The nanobody covered a largely helical, mostly nonpolar face of its target, the Fic-like C-terminal domain-containing protein of Methanocalculus chunghsingensis. All structures and outcomes here were computed, with no experimental confirmation.

Target: MGKKGEGGGETDRHRASTMQVPCKYHASTPQVVTILQAALHENRSRGELQEAAQLKNRDNFRKNYLKPLVEDGLLEPMIPDKPRSPKQRYRTTAAGRALIKAAGEEER

Starting nanobody: EVQLVESGGGLVQAGGSLRLFCAASGFLPANPLSAWLRQAPGKRREWVALITAGDFIYYADSVKDRFTISRDNAKNTVSLQMNSLKPEDTAIYFCARLYSQDQFLWGQGTQVTVSS

In silico complex, binder last:
């Protein structure tokens, strides 16, 4: 009678593409607030938001800030049909404004 | 009316650990964006940790690698594990959870005091 209990071992080796998630939370709260403030009153390009956050690595910015903020409805893209458009701009949503306001960082 | 209640605060020696909990007394949307903020005496309130609806997590630079935010959607709670505590972590800690498209609910806060 064989045991089929070796399931715990197979989750690690073919998950190399996700290994950064558990121990690589280098994103920080001041950058989130800064990004949302930068697009609060004006549509902003990806580059403008990245510059405002003072983040040099484009992949880090896209994966850990831009994409999550859009997916969670804190930023909205102006051209939603073309997520990768070079003309894409972003605007802070009402939910993003509430996040800024919660920290007392609201700007009119 | 939905209320958030923080618990788990107290007095602890430097280097010690505490776990804060935040419970809701009513209905919240599934998987709400949730956060911990803190306010030290004479200082502005600051974001400590944020967990989004999509489970992305953000920390203040001063607490990264020491604090861990987590969420239990089945129990409608969010928690903050605080390890390697320092005197500068002394503050009132507040739970905040997104209630509507433009409003956060707030708890009353729980005091954390870290003695040297």
């Amino acid at each position: 009678m064989g045991k089929k209990g070796e399931g715990g071992g197979e989750t690690d080796r073919h998950r190399a593409s996700t290994m950064q998630v558990p121990c690589k939370y280098h994103a920080s709260t001041p950058q989130v607030v800064t990004i949302l403030q930068a697009a609060l009153h004006e549509n902003r390009s990806r580059g403008e938001l990245q510059e405002a956050a003072q983040l040099k690595n484009r992949d880090n910015f896209r994966k850990n800030y831009l994409k999550p903020l859009v997916e969670d409805g804190l930023l909205e893209p102006m051209i939603p049909d073309k997520p990768r458009s070079p003309k894409q701009r972003y605007r802070t949503t009402a939910a993003g404004r509430a996040l800024i306001k919660a920290a007392g960082e609201e700007e009119r | 009316e939905v209320q958030l209640v923080e618990s788990g605060g107290g007095l602890v020696q430097a280097g010690g650990s505490l776990r804060l909990f935040c419970a809701a007394s009513g209905f919240l949307p599934a998987n709400p964006l949730s956060a911990w903020l803190r306010q030290a005496p004479g200082k502005r309130r600051e974001w400590v940790a944020l967990i989004t609806a999509g489970d992305f997590i953000y920390y203040a630079d001063s607490v990264k690698d020491r604090f861990t935010i987590s969420r239990d959607n089945a129990k409608n709670t969010v928690s903050l594990q605080m390890n390697s505590l320092k005197p500068e972590d002394t503050a009132i800690y507040f739970c905040a959870r997104l209630y509507s498209q433009d409003q956060f609910l707030w708890g009353q806060g729980t005091q954390v005091t870290v003695s040297s």

Numbering runs sequentially along each chain, without an antibody scheme. The binder's CDR2 stretched from the target's Ala27 and Thr29 across to the helix bearing Pro68 and Asp72. CDR3 and the framework tryptophans Trp47 and Trp106 covered the target's alanine-rich helix around Leu99. Each candidate was made from, and compared with, the baseline, meaning the best design up to that point.

## Candidate 1: A53P/I57L

The A53P/I57L variant, modelled with the target, was seemingly a stronger binder. In CDR2, Ala53 had only grazed the target's Asp72, whereas Pro53 rested against it. Leu57 likewise settled against the target's Lys24 and Tyr25, where isoleucine had merely brushed Tyr25 and Ala27. Either closer fit could explain the gain, and both mutations entered the baseline.

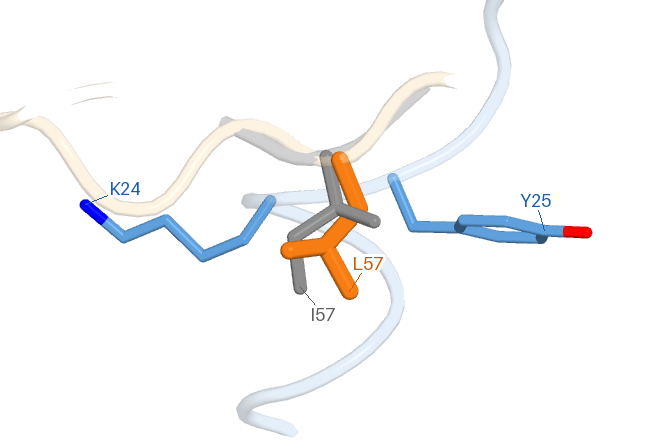
I57L beside the target's Lys24 and Tyr25, with the old side chain gray, the new one orange and target residues blue. Here and below, any dashes link polar atoms that lie close in one sampled model; the text follows the consensus of the predictions, so the two can differ.

## Candidate 2: Y58A/L98P

Y58A/L98P was predicted to weaken the interaction. Alanine at CDR2 position 58 still touched the target's Ala27 and Thr29, but lost the tyrosine's packing on Val32 and Tyr65 and its hydrogen bond to the Asn64 backbone. The binder's Phe56 picked up the target's Val32 and Leu69, apparently without compensating. In CDR3, Pro98 made no lasting contact, and Gln101 lost its backbone hydrogen bond to the target's Ala95.

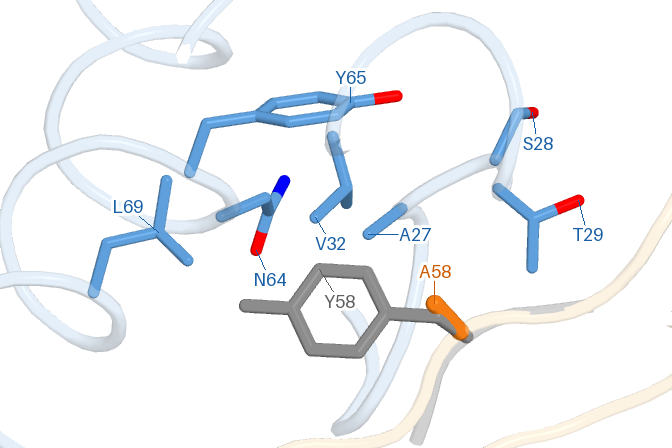
Y58A amid the target's Ala27, Thr29, Val32, Asn64 and Tyr65.

## Candidate 3: Y58R/L98R

Against this target, Y58R/L98R was a far worse binder in the prediction, with no reliable placement. Tyr58 had lain on uncharged target residues, and the binder's Leu98 beside the target's Ala95 and Ala98. Neither site offered an obvious partner for arginine's charge.

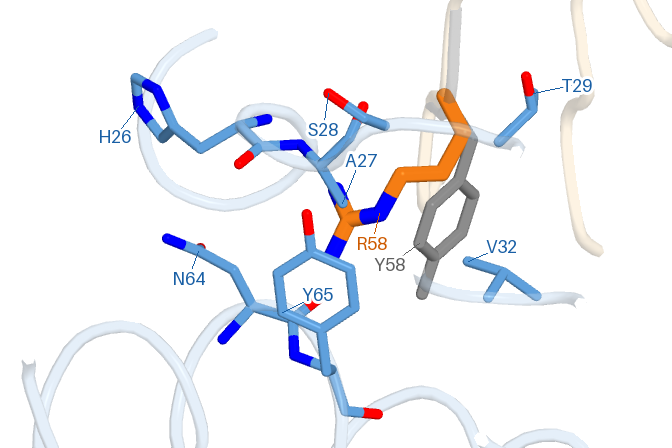
Y58R, laid onto the earlier design's pose, near the target's Ala27, Thr29, Val32 and Tyr65.

## Candidate 4: Y58F

Y58F was probably a neutral change, going by the model. Phenylalanine kept the target's Ala27 and Val32 and added Pro68, while giving up Thr29, Tyr65 and the hydrogen bond to Asn64. The binder's Lys64 also met the target's His26. The exchange seemed even, suggesting that the hydroxyl was dispensable, and the baseline stayed.

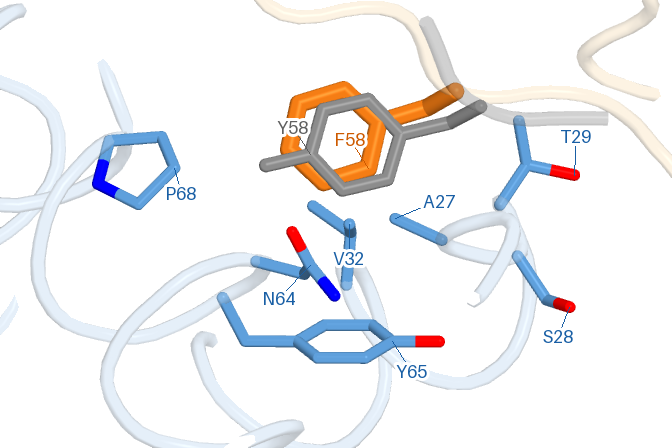
Y58F among the target's Ala27, Val32, Asn64, Tyr65 and Pro68.

## Candidate 5: L57D/F104I

The predicted affinity of L57D/F104I fell far below the baseline's, and the complex was left uncertain. Leu57 had leaned on the target's Lys24 and Tyr25, while Phe104 in CDR3 had covered the target's Ala98, Leu99 and Ala102. Aspartate removed nonpolar surface at one site and isoleucine a broad ring at the other, so either could have been responsible.

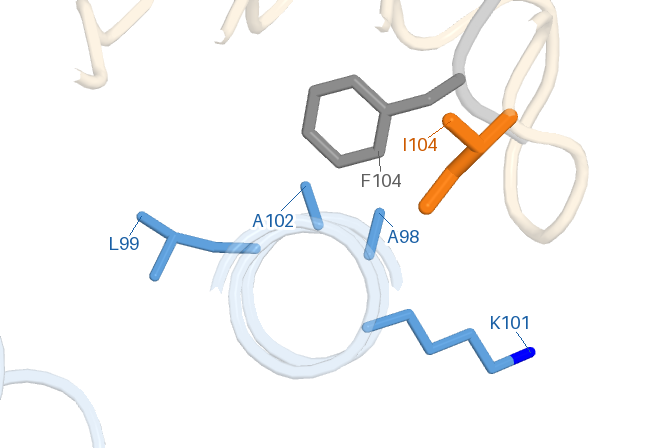
F104I facing the target's Ala98, Leu99 and Ala102.

## Candidate 6: T52K/Y58T

The modelled interaction suffered badly with T52K/Y58T, and no dependable pose emerged. Thr52 in CDR2 had nestled against the target's Asp72 and hydrogen-bonded to it. Lysine offered a complementary charge but may have been too long for that spot, while threonine at 58 probably could not span the surface the ring had covered.

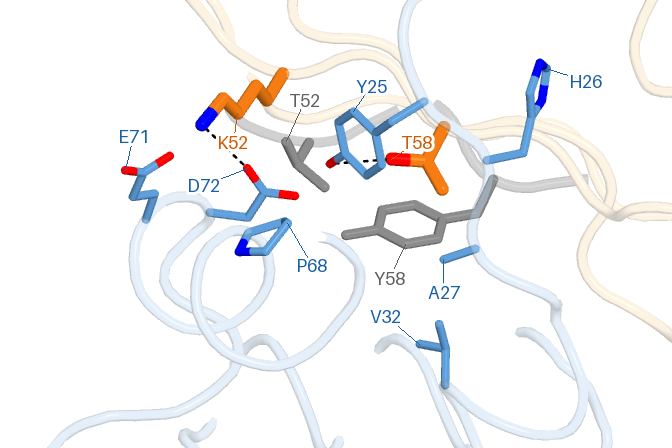
T52K/Y58T with the target's Ala27, Val32, Pro68 and Asp72.

## Candidate 7: L33I/L98F

Modelled in the complex, L33I/L98F appeared to be a much weaker binder. Ile33 in CDR1 met the target's Leu74 just as leucine had, and Phe98 packed on the target's Ala95 and Ala98, which leucine had scarcely reached. However, the binder's Gln101 again lost its backbone bond to Ala95. The larger ring may have displaced CDR3, though the contacts hardly explained so large a drop.

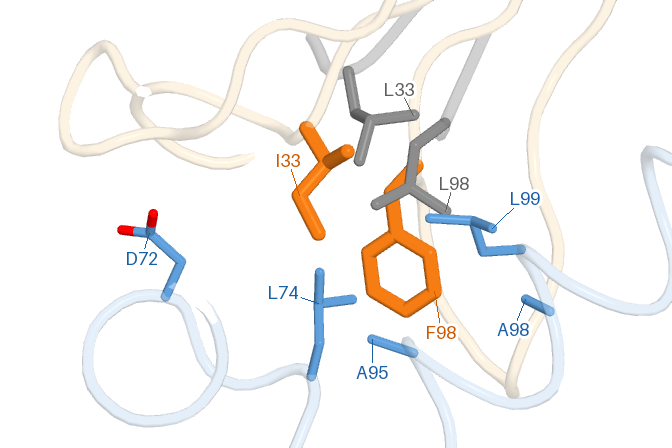
L33I/L98F beside the target's Leu74, Ala95 and Ala98.

## Candidate 8: L57M/D102V

L57M/D102V weakened the computed interaction. Met57 held on to the target's Lys24 but let go of Tyr25. In CDR3, Val102 only skimmed the target's Ala94 and Ala98, as the aspartate had, so the added hydrophobicity found little to bury. The lost Tyr25 contact was a plausible cause, though not an isolated one.

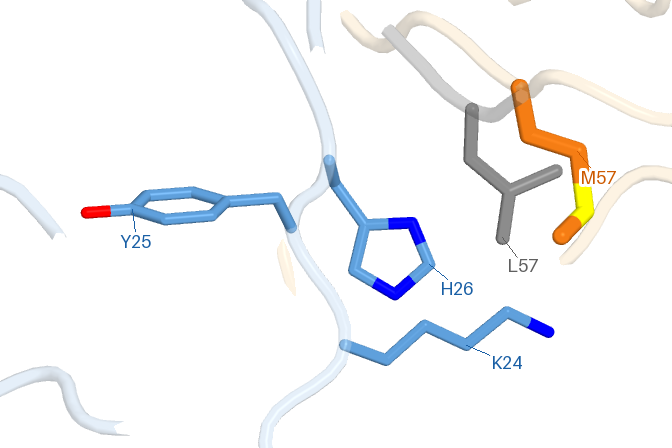
L57M next to the target's Lys24 and Tyr25.

## Candidate 9: F56L

F56L was predicted to bind the target far worse than the baseline, and could not be placed convincingly. Phe56 in CDR2 had packed against the target's Lys24 and Pro68. With only this residue changed, the result suggested that hydrophobicity was not enough: a flat aromatic face suits a proline ring better than a branched chain does.

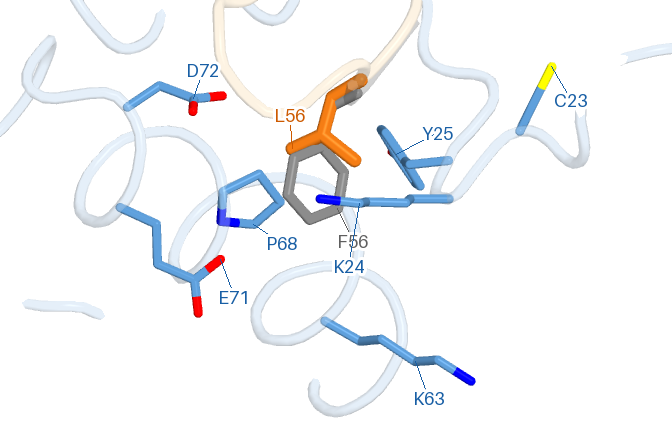
F56L near the target's Lys24, Pro68 and Glu71.

## Candidate 10: F56G/Y58N

By the prediction, F56G/Y58N was a much poorer binder, again without a trustworthy pose. Glycine removed the ring that had lain on the target's Pro68, and asparagine put a short polar group where tyrosine had covered the target's Val32 and Tyr65. Together they presumably stripped away much of CDR2's packing surface.

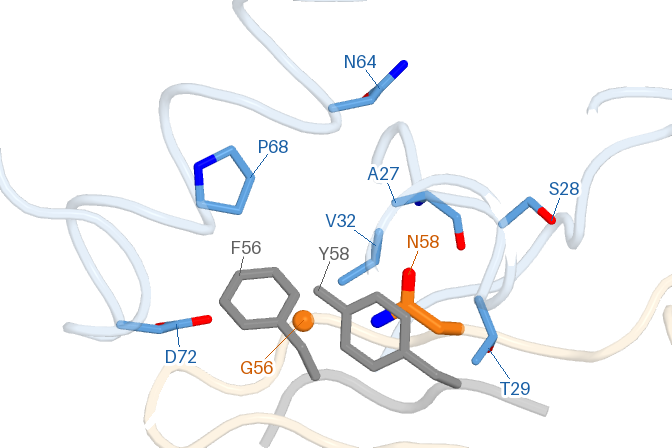
F56G/Y58N opposite the target's Ala27, Val32, Asn64 and Pro68.

## Candidate 11: F56Y/Q101E

The computed affinity of F56Y/Q101E roughly matched the baseline's. Tyr56 stayed on the target's Pro68 and traded the Lys24 contact for a hydrogen bond to Glu71. Glu101 kept the bond to the target's Ala95, which ran between backbones and needed no particular side chain. Neither mutation was carried forward from this candidate.

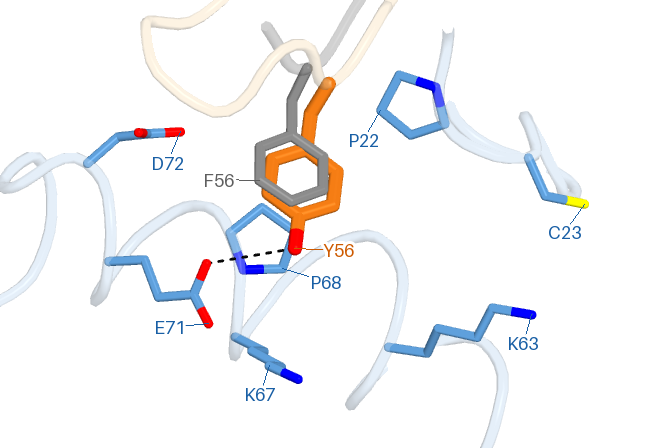
F56Y beside the target's Pro68 and Glu71.

## Candidate 12: G54R/F56Y

The predicted interaction benefited from G54R/F56Y. Gly54 in CDR2 had offered only a backbone hydrogen bond to the target's Asp72. Arginine kept it, packed along Glu71 and Asp72, and bonded to the Glu71 backbone, bringing positive charge to an acidic patch. Tyr56 again sat on Pro68 and bonded to Glu71. The previous candidate hinted that arginine made the difference, but it was never tested alone. Both mutations joined the baseline.

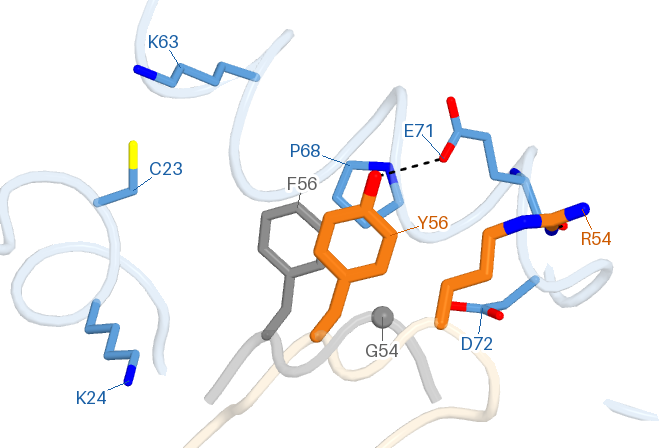
G54R/F56Y against the target's Pro68, Glu71 and Asp72.

## Candidate 13: L50K/Y59R

L50K/Y59R looked a far weaker binder when modelled, with no credible arrangement on the target. Leu50 in CDR2 had packed on the target's Leu99, where a lysine charge would probably be costly to bury. Tyr59 had paired with the target's Thr29 through the backbone, which arginine could in principle preserve, but the two effects were not separated.

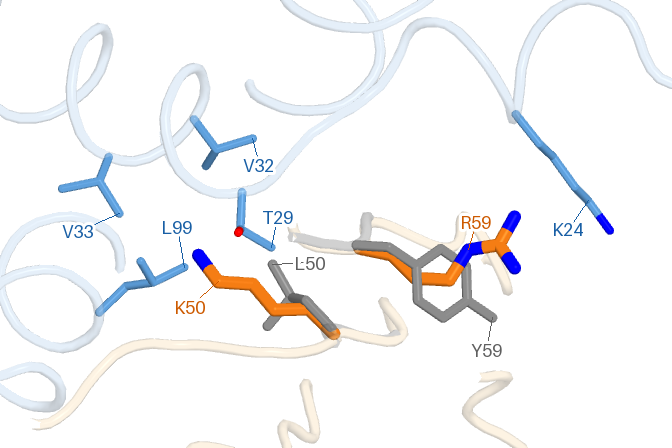
L50K/Y59R, laid onto the earlier design's pose, near the target's Thr29, Val32 and Leu99.

## Candidate 14: R54N/Q101W

R54N/Q101W was expected to weaken binding. Asn54 hydrogen-bonded to the target's Asp72 and the Glu71 backbone, but lacked arginine's charge and its packing along Glu71. Trp101 simply retained the backbone bond to the target's Ala95. The binder's Trp47 also lost a backbone bond to the target's Thr29, so the decline had several possible sources.

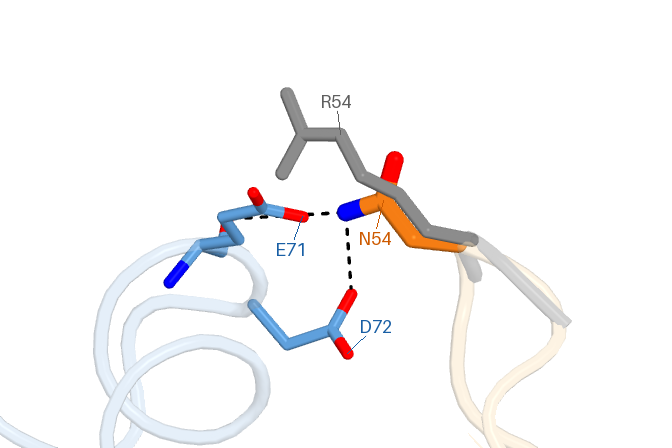
R54N beside the target's Glu71 and Asp72.

## Candidate 15: Y56V/L57T

Y56V/L57T was a worse predicted binder than the baseline. Val56 still touched the target's Pro68 but could not hydrogen-bond to Glu71. Thr57 just brushed the target's Ala27, as Leu57 did by this stage, and the binder's Tyr58 regained contact with the target's Thr29. Losing the ring and hydroxyl at 56 seemed the likelier cause.

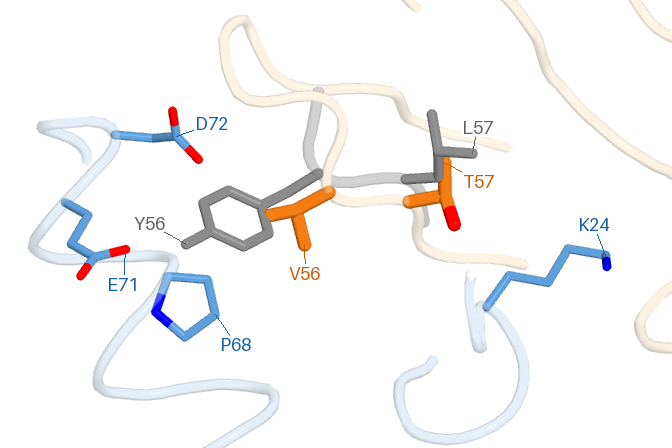
Y56V/L57T with the target's Lys24, Pro68 and Glu71.

## Candidate 16: Y58F

On this baseline, the model rated Y58F a probable improvement. Phenylalanine again packed on the target's Ala27, Val32 and Pro68, giving up the hydrogen bond to the Asn64 backbone. Unlike in candidate 4, the tyrosine it replaced no longer packed on Thr29 or Tyr65, so there was perhaps less to lose in gaining Pro68. The mutation was kept.

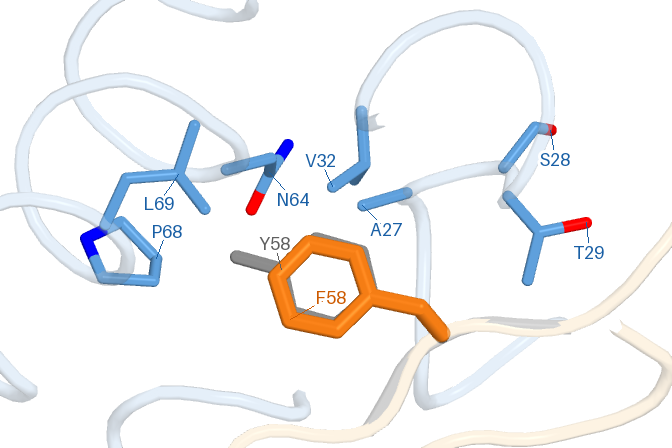
Y58F, with the old binder laid onto the new pose, among the target's Ala27, Val32, Asn64 and Pro68.

## Candidate 17: A30G/Q103E

The modelled affinity of A30G/Q103E was about equal to the baseline's. CDR1 position 30 had no persistent target contact with either residue, and CDR3 position 103 only grazed the target's Ala98 in both forms. The binder's Arg44 gained a hydrogen bond to the backbone of the target's Gly104, without evident benefit. The baseline stood.

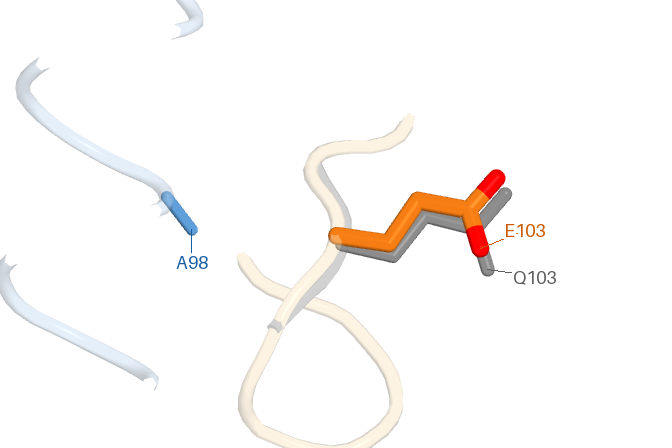
Q103E near the target's Ala98.

## What the target wanted

The best design was candidate 16, which carried A53P/G54R/F56Y/I57L/Y58F, all in CDR2. It had a confidently modelled interface and was predicted to bind far better than the starting nanobody.

Final nanobody: EVQLVESGGGLVQAGGSLRLFCAASGFLPANPLSAWLRQAPGKRREWVALITPRDYLFYADSVKDRFTISRDNAKNTVSLQMNSLKPEDTAIYFCARLYSQDQFLWGQGTQVTVSS

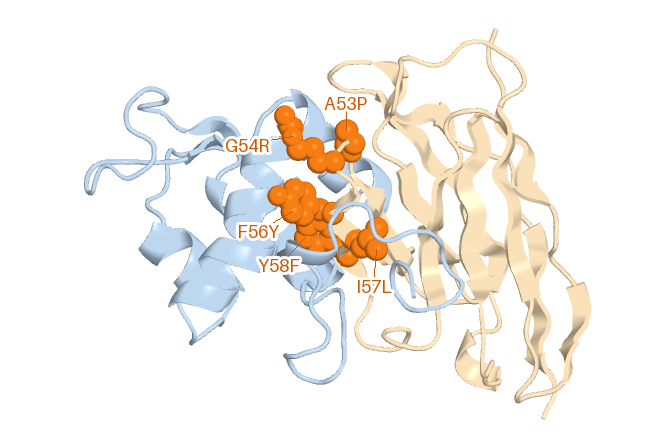
The whole final complex, with the target pale blue, the binder pale orange and side chains that differ from the start as orange spheres.

The predictions favored aromatic rings at binder positions 56 and 58, flanking the target's Pro68: tyrosine at 56, which also reached Glu71, and ultimately phenylalanine at 58, over Ala27 and Val32. At the target's acidic Glu71 and Asp72, they favored a compact Thr52 and Pro53 alongside Arg54, which formed a salt bridge with Asp72 in the final model. Leucine was preferred at 57, though only ever changed together with another position.

The rest of the favored interface was inherited. The binder's Trp47, Leu50, Phe104 and Trp106 supplied nonpolar cover for the target's helix around Leu99 and Ala102, and Leu33 met the target's Leu74. Backbone hydrogen bonds tied the binder's Tyr59 to the target's Ala27 and Thr29, and Gln101 to Ala95.

The clearest thing to avoid, by these predictions, was losing the ring at 56. Variants that shrank 58, replaced the binder's Leu98, or put charge at 50, 52, 57 or 58 also fared worse, although each carried a second mutation that may have shared the blame.